# Tuning a minibinder against an SRPBCC family protein

The target is an SRPBCC family protein from Cellulosimicrobium, possibly just one domain of it, and the binder has 80 residues. Every structure and outcome here is a prediction, with no measured affinity behind it.

Target sequence: MGGTLFDREVSSTVAVAAPVEQAWRALLIVLGAEADVPGVPVAFGAMAGRLRDAVPGDGLAVRARVGGRAYELSAHLVPRGAQCDLTVDAAPDDVDGAQTDGRWHHHQAYQAMKRLVRALAREVSRVAGDAAGPVAR

Starting design: SMPDFSGFNPIMKFPLRLRGREFVVLLSRFRARDERGEPAYRFTFHVHDREGNKLYTIRVIAKEVEDAYRRFLALLDALL

This is the structural model for those sequences.
């Protein structure tokens, strides 16, 4: 057990120039979620999955696949004045992923997931800011 | 006292008061293995102050959330 992927999650935190309610809506929009209830499908880039949990305005969790590999992802919002911070975490789902890619593929999968998590966080921030920016300036 | 972890799966947000300071904690649970390679979880605690500023990220590997929380408190207390 020395693989960094099994014992690690990737994480990205971005500032969102919008109130938490708008960031929450942006998060659902970017994930393509039709509702904030467990079981609804979500997707972003190469990731496809379903909501496991959602607490409106606070956070959500997704069980997803990227390629043939299973991952768990969560996103959290924390109000900060009139704005908020978004933190996105992701880690492989060891039950489904049982070392199918071998040890050296862990680093490639880790980097790919890191890029996806960062891209998701940036896109939510962009969408939330666009919804608020032109009118709020 | 300990937060009510009933219904936790796999994210939670809870307030915390320690040494007279108030925090907001975001908790995520991920599947992991312990140092002996046995199934366990990694519990990631994102600690923020009352204003929402991120202060710490504390990770604990444990089989149960209650054990992870106790170890988290000990680690956080040592940082304050």
């Amino acid at each position: 057990m020395g693989g960094t992927l099994f014992d690690r999650e990737v994480s990205s935190t971005v500032a969102v120039a919008a109130p938490v309610e708008q960031a929450w809506r942006a998060l659902l929009i970017v994930l393509g979620a039709e509702a904030d209830v467990p079981g609804v499908p979500v997707a972003f880039g190469a990731m496809a999955g379903r909501l496991r949990d959602a607490v409106p305005g606070d956070g959500l969790a997704v069980r997803a696949r990227v390629g043939g590999r299973a991952y768990e992802l969560s996103a959290h919002l924390v109000p900060r004045g009139a704005q908020c911070d978004l933190t996105v975490d992701a880690a492989p789902d060891d039950v489904d992923g049982a070392q199918t890619d071998g040890r050296w593929h862990h680093h490639q999968a880790y980097q790919a997931m890191k890029r996806l998590v960062r891209a998701l966080a940036r896109e939510v921030s962009r969408v939330a800011g666009d919804a608020a920016g032109p009118v709020a300036r | 006292s300990m937060p009510d972890f009933s219904g936790f799966n796999p994210i939670m947000k809870f307030p915390l008061r320690l040494r007279g300071r108030e925090f907001v904690v975001l908790l995520s649970r991920f599947r992991a293995r312990d140092e002996r390679g046995e199934p366990a979880y990694r519990f990631t605690f994102h600690v923020h102050d009352r204003e929402g500023n991120k202060l710490y990220t504390i990770r604990v590997i444990a089989k149960e959330v209650e054990d992870a929380y106790r170890r988290f408190l000990a680690l956080l207390d040592a940082l304050l």

The binder lays its strands across a largely β-stranded surface rich in acidic side chains. Its P10, I11 and K13 meet the target between D53 and A61, while its L26 and H48 sit by target V78. Binder F30 rests among target E9, E72, D89 and A91, and binder R42 and R59 form salt bridges with target E9.

Each candidate makes one or more swaps in the current lead, the best design so far, and is compared with it. Swaps always refer to binder residues.

## 1. H48Y

Binder H48, on the third strand, packs against target V78. What is the net effect of H48Y on binding?

Prediction: No net effect.

Tyrosine keeps that packing and adds a hydrogen bond to target T87, apparently of little value. The starting design remains the lead.

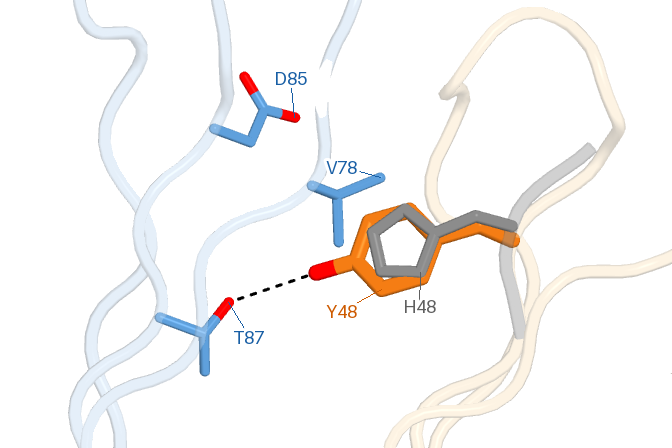
H48Y near target V78 and T87, with the old side chain in gray, the new one in orange and target residues in blue. Throughout, dashed lines are the polar contacts of just the one model drawn; the text goes by what most predictions agree on, which may be fewer bonds.

## 2. N9D, F30H, R33Q and E51D

Binder F30 is well surrounded on the second strand, whereas N9, R33 and E51 only graze the target. Suppose someone made all four swaps. Would that be an upgrade?

Prediction: No, a downgrade.

The model cannot place this candidate with confidence. Replacing phenylalanine with a smaller, polar ring is a plausible cause, though the swaps cannot be separated.

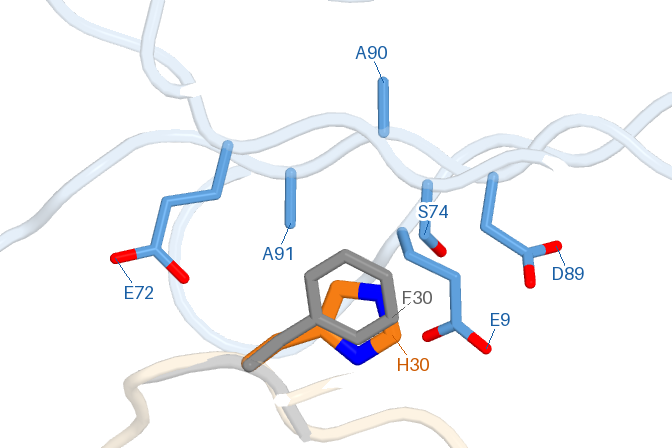
F30H, laid onto the earlier design's pose, among target E9, E72, D89 and A91.

## 3. N9D, I11T, L27E and R42Q

Binder I11, on the first strand, packs against target G59, L60 and H76, and R42 pairs with target E9. Binder N9 and L27 make only glancing contact. Could these swaps cost the binder some grip?

Prediction: Yes, the grip loosens.

No reliable pose emerges. Together the swaps shed hydrophobic surface and make the binder more negative, which probably suits this acidic site poorly.

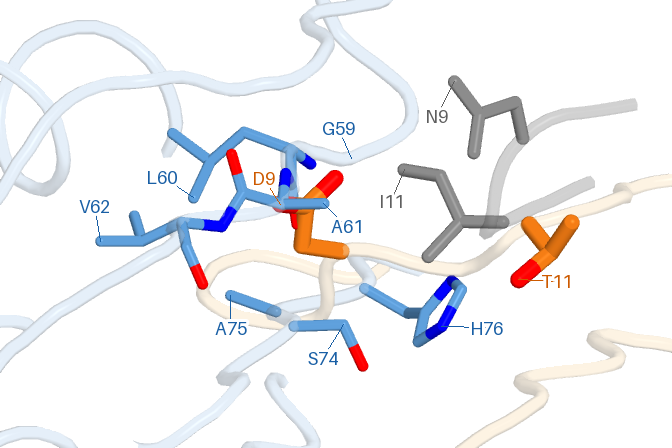
I11T and N9D, laid onto the earlier design's pose, with target G59, L60 and H76.

## 4. F30R

Binder F30 touches target A91 and the acidic E9, E72 and D89. Consider F30R. Does it raise, lower or preserve binding?

Prediction: Lowers it.

Arginine looks like a natural partner for those acids, yet the binding arrangement becomes uncertain. The site seems to value a flat, nonpolar ring over a complementary charge.

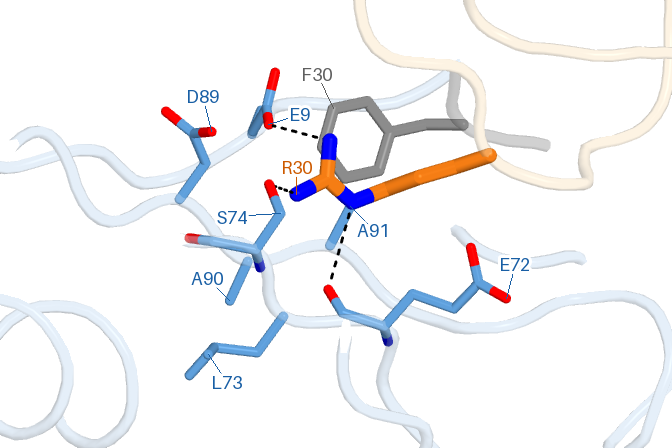
F30R with target E9, E72, D89 and A91.

## 5. L26A

Binder L26, on the second strand, lies against target H76 and V78. Is binding gained or reduced with L26A?

Prediction: Gained, by a large margin.

Alanine keeps only the contact with target H76, while binder K13 gains a hydrogen bond to the backbone of target L77. Leucine's branched shape may have kept the surfaces from settling together. This becomes the current lead.

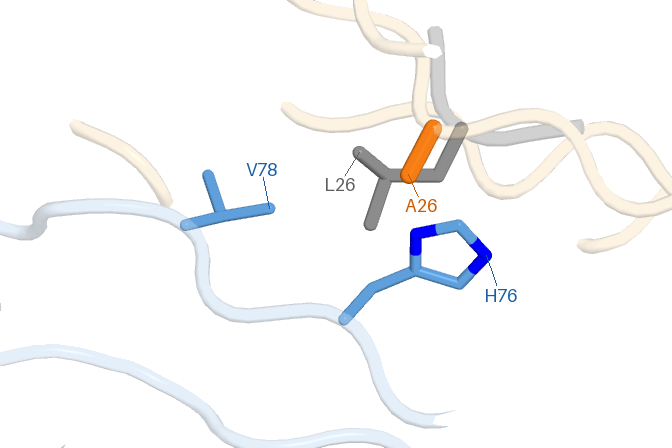
L26A beside target H76 and V78.

## 6. P10S

In the loop before the first strand, binder P10 packs against target R52, D53 and A61. What is the net effect of P10S?

Prediction: A net gain in binding.

Serine hydrogen-bonds to target R52, and the backbones of binder S10 and I11 both bond to target D53, although binder S28 loses its bond to target H76. Proline is rigid and lacks a backbone NH, so removing it probably lets the loop engage the aspartate. The swap is carried forward.

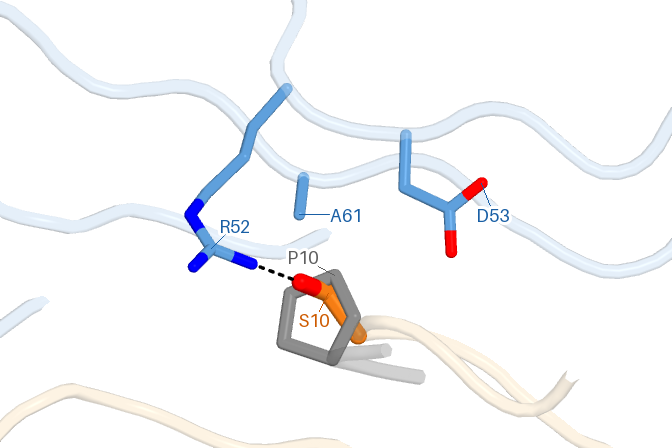
P10S with target R52, D53 and A61.

## 7. A26Y, S28V, H48Y and A78R

Binder A26 touches target H76, S28 now only brushes the area around target S74, and H48 rests on target V78. Binder A78, in the helix, has no steady contact. Would these four swaps be an upgrade?

Prediction: Yes, an upgrade.

Binder Y26 spreads across target D58, H76, L77 and V78, and takes over from K13 in bonding to the target's L77 backbone. Binder V28 packs on target S74, Y48 hydrogen-bonds to target H76, and R78 stays out of the interface.

Position 26 can evidently hold a large residue, so leucine's problem was more likely shape than size. No single swap can claim the gain, and all four enter the current lead.

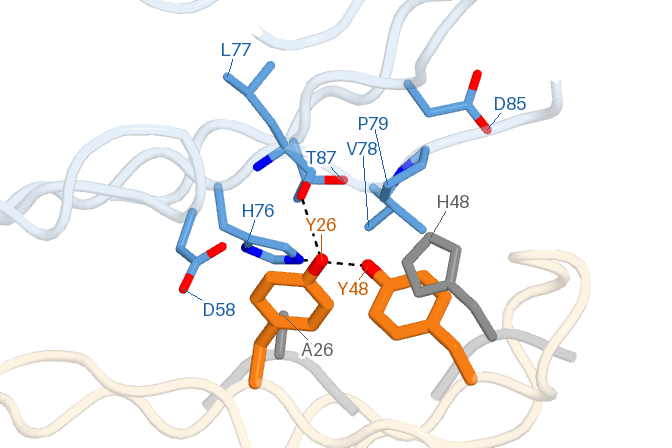
A26Y and H48Y with target D58, H76, L77 and V78.

## 8. I61Y

Binder I61, on the fourth strand, packs against target F6. Could I61Y cost some grip?

Prediction: No, the grip stays about as before.

Tyrosine gives up that contact and merely skims target L5, suggesting that the packing contributes little. The lead is unchanged.

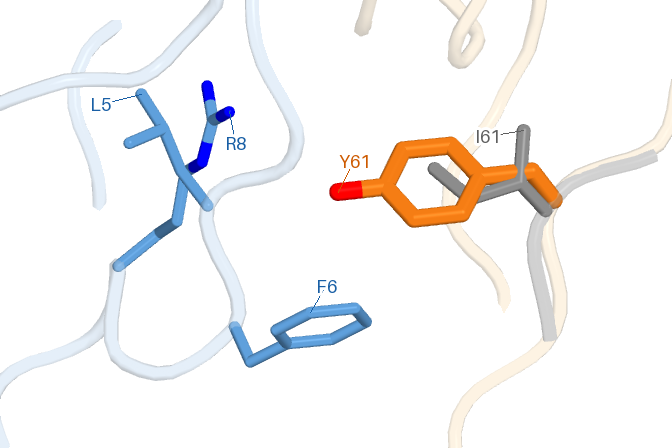
I61Y near target L5, F6 and R8.

## 9. F30L, Y48E, E51Q and I61M

Binder F30 now nestles among target E9, E72, L73, S74, A90 and A91. Binder Y48 covers target H76 and V78, the E51 backbone bonds to target R80, and I61 touches target F6. Do these swaps raise, lower or preserve binding?

Prediction: They lower it sharply.

The model finds no convincing placement. Losing both aromatic rings could explain this, though the blame cannot be divided among the swaps.

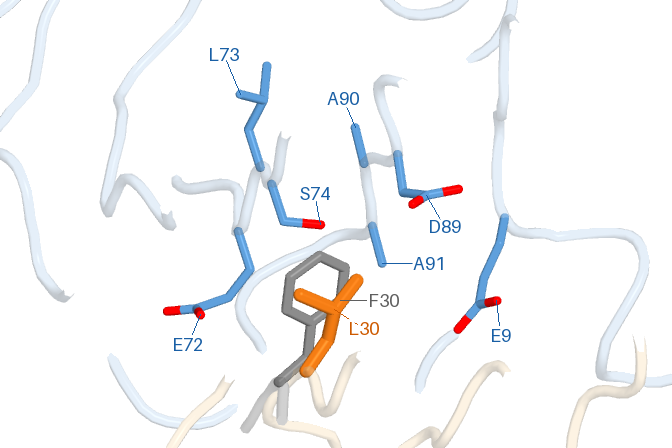
F30L among target E9, E72, S74 and A91.

## 10. N9E, I11V, K13N and R42M

Binder N9 bonds to the backbone of target R52, and I11 packs on target D53, G59 and L60. Binder K13 and R42 form salt bridges with target D58 and E9, respectively. Is binding gained or reduced with these swaps?

Prediction: Reduced.

The new glutamate pairs with target R52, and valine loses the packing on target D53. Asparagine hydrogen-bonds to target D58 and methionine packs on target R8 and E9, but both original salt bridges are gone. The shift toward negative charge may be the problem.

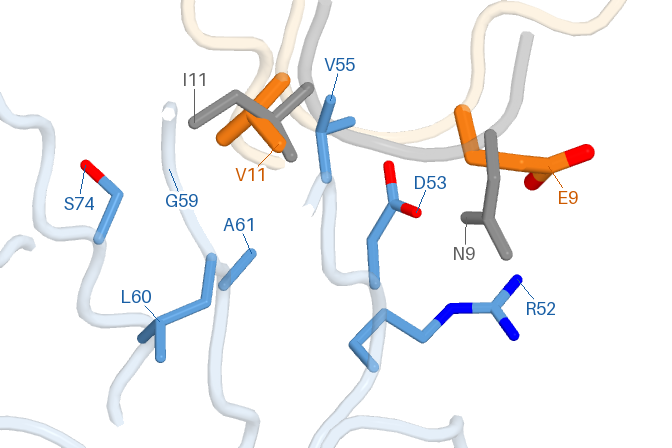
I11V and N9E with target R52, D53, G59 and L60.

## 11. Y26Q, F30Q, A32N and E35S

Binder Y26 and F30 both make broad contact, while A32 and E35 just brush target V95 and L5, respectively. What is the net effect of these swaps?

Prediction: A large net loss in binding.

Binder Q26 retains only target H76, and Q30 only target E72. Binder N32 stays marginal, and S35 has no steady partner. The lost aromatic packing is the likeliest cause, though no swap is isolated here.

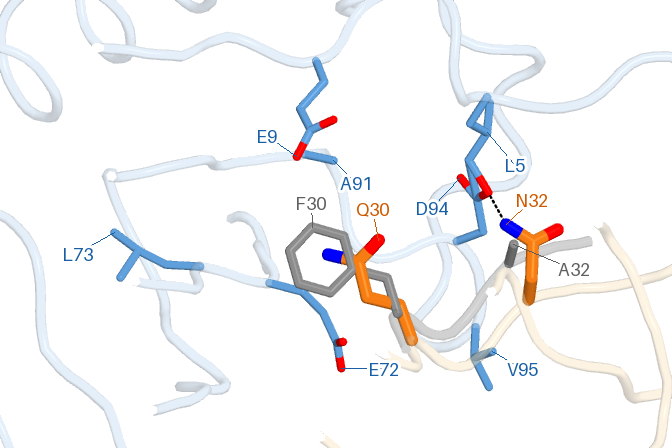
F30Q and A32N with target E9, E72, D94 and V95.

## 12. I61V

Binder I61 still leans on target F6. Suppose someone swapped in I61V. Would binding improve?

Prediction: No, more of a wash.

The shorter side chain makes no lasting contact. As with tyrosine, the packing on target F6 appears dispensable, and the lead stands.

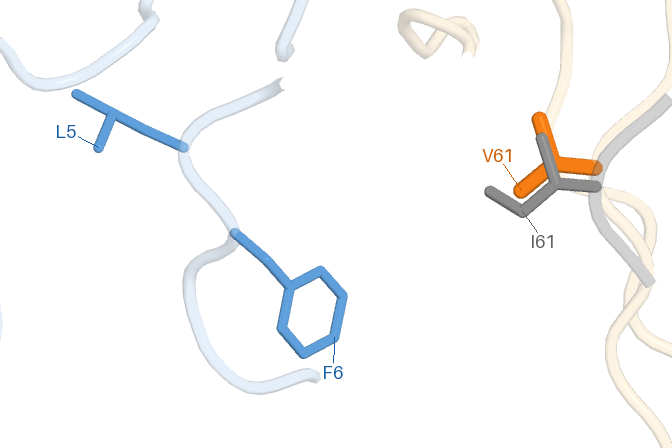
I61V near target L5 and F6.

## 13. R33Y

Binder R33, on the second strand, packs on target V95 and hydrogen-bonds to the backbone of target D94 and V95. Could R33Y loosen the binder's hold?

Prediction: No, the hold is much the same.

Tyrosine keeps those interactions and also packs on target D94, so a positive charge seems unnecessary here. The lead keeps its arginine.

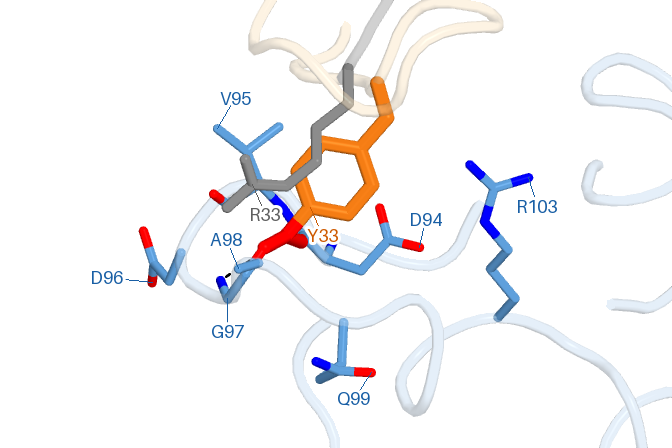
R33Y beside target D94, V95 and D96.

## 14. V28D

Binder V28 sits against target S74. Consider V28D. Does it raise, lower or preserve binding?

Prediction: Preserves it.

Aspartate adds a hydrogen bond to target S74 but comes close to the like-charged target D89. The two effects may cancel, and valine stays.

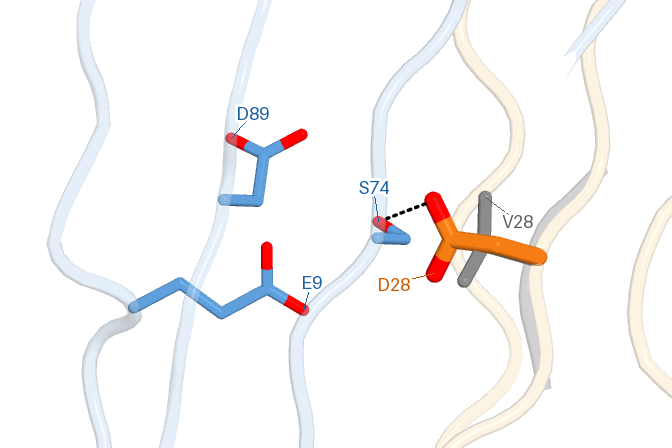
V28D with target E9, S74 and D89.

## 15. R42F

Binder R42, on the third strand, forms a salt bridge with target E9. Is binding gained or reduced with R42F?

Prediction: Neither; it is essentially unchanged.

Phenylalanine hardly reaches that glutamate. Binder R59 also pairs with it, which may make the bridge from position 42 expendable. The swap is not kept.

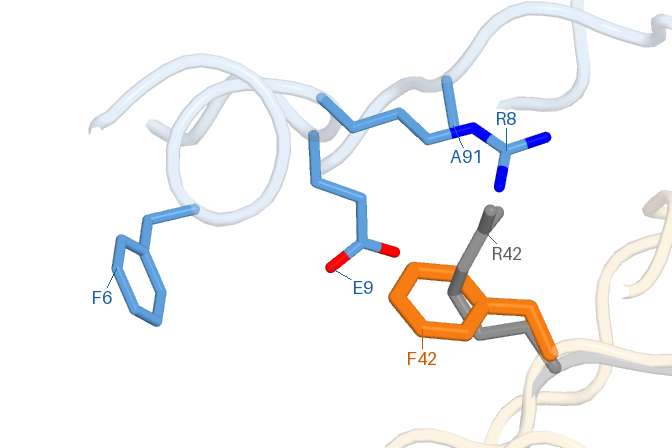
R42F near target F6, R8 and E9.

## 16. E35I

Binder E35 sits in a loop, just grazing target L5. What is the net effect of E35I on binding?

Prediction: No net effect.

Isoleucine finds no steady partner, probably because this position lies too far out. The current lead holds.

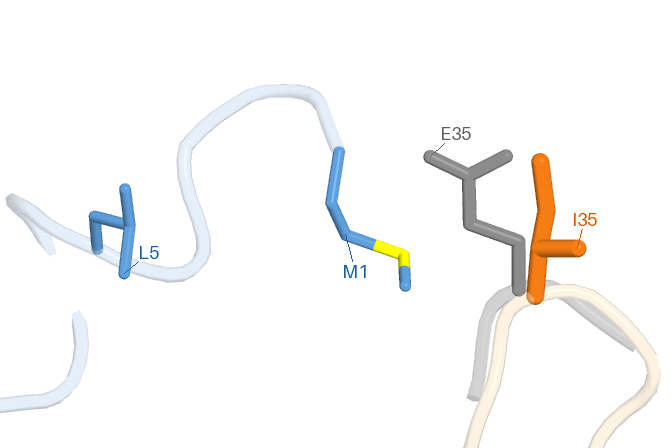
E35I near target M1 and L5.

## 17. K13E

Binder K13 packs against target D58 and forms a salt bridge with it. Would K13E be an upgrade?

Prediction: No, a downgrade.

Two negative charges now face each other, and binder Y26 also loses contact with target D58. Repulsion in place of attraction is the likely cause, which suggests that losing this lysine contributed to candidate 10's decline too.

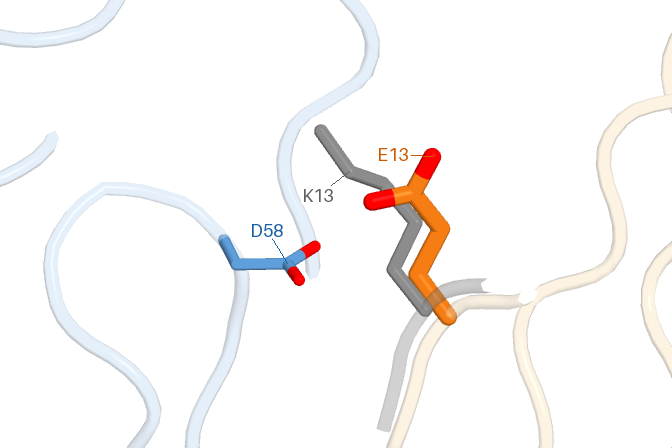
K13E beside target D58.

## 18. R29K

Binder R29, on the second strand, lies near the like-charged target R52. Could R29K cost some grip?

Prediction: No, the grip stays about level.

Lysine makes no steady contact, so the close approach of like charges disappears. That repulsion was presumably mild, and the lead is retained.

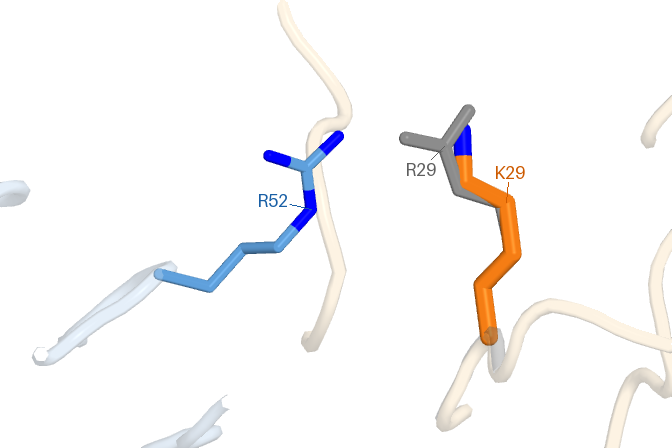
R29K near target R52.

## 19. A32Y

Binder A32, also on the second strand, only skims target V95. Does A32Y raise, lower or preserve binding?

Prediction: Preserves it.

Tyrosine brushes target F6 and V95 without packing firmly, and binder F30 loses contact with target E9. The extra bulk seems to find no pocket, and the swap is dropped.

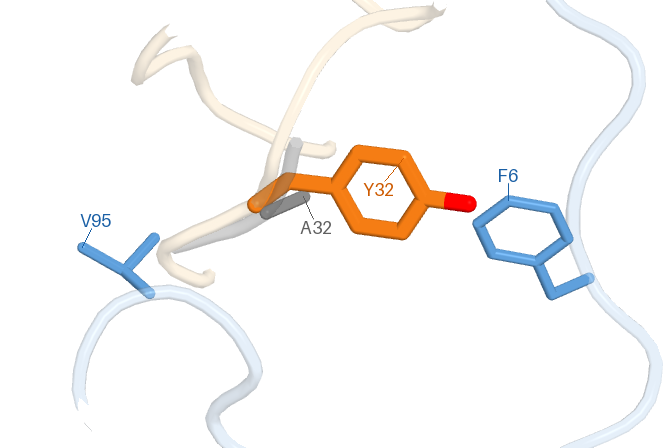
A32Y near target F6 and V95.

## The final design

The best design overall is candidate 7, which carries P10S, L26Y, S28V, H48Y and A78R relative to the start. It has a confidently modelled interface and is predicted to bind far better than the starting design.

Final sequence: SMPDFSGFNSIMKFPLRLRGREFVVYLVRFRARDERGEPAYRFTFHVYDREGNKLYTIRVIAKEVEDAYRRFLALLDRLL

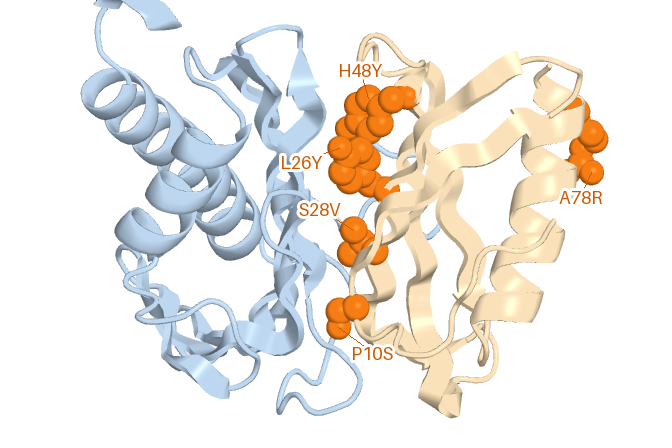
The final complex, with the target in pale blue, the binder in pale orange and side chains that differ from the start as orange spheres.

## What this target wants

The predictions favor phenylalanine at binder position 30, against target E9, E72 and A91. Every candidate that replaces it fares worse, although only arginine is tested alone. They also favor lysine at 13 to pair with target D58, and serine over proline at 10, where the binder's backbone meets target D53. Binder I11 packs alongside and is changed only in combinations, both unfavorable.

Around target H76 and V78, the predictions prefer alanine to leucine at binder position 26, and the best design has tyrosines at both 26 and 48. Their individual worth is uncertain, since they arrive with other swaps and H48Y alone is neutral in the starting design.

Binder positions 28, 29, 32, 33, 35, 42 and 61 tolerate the single swaps tried, without predicted benefit. What the predictions disfavor is an acid facing target D58, arginine in place of the central phenylalanine, and combinations that strip aromatic packing or make the binder markedly more negative.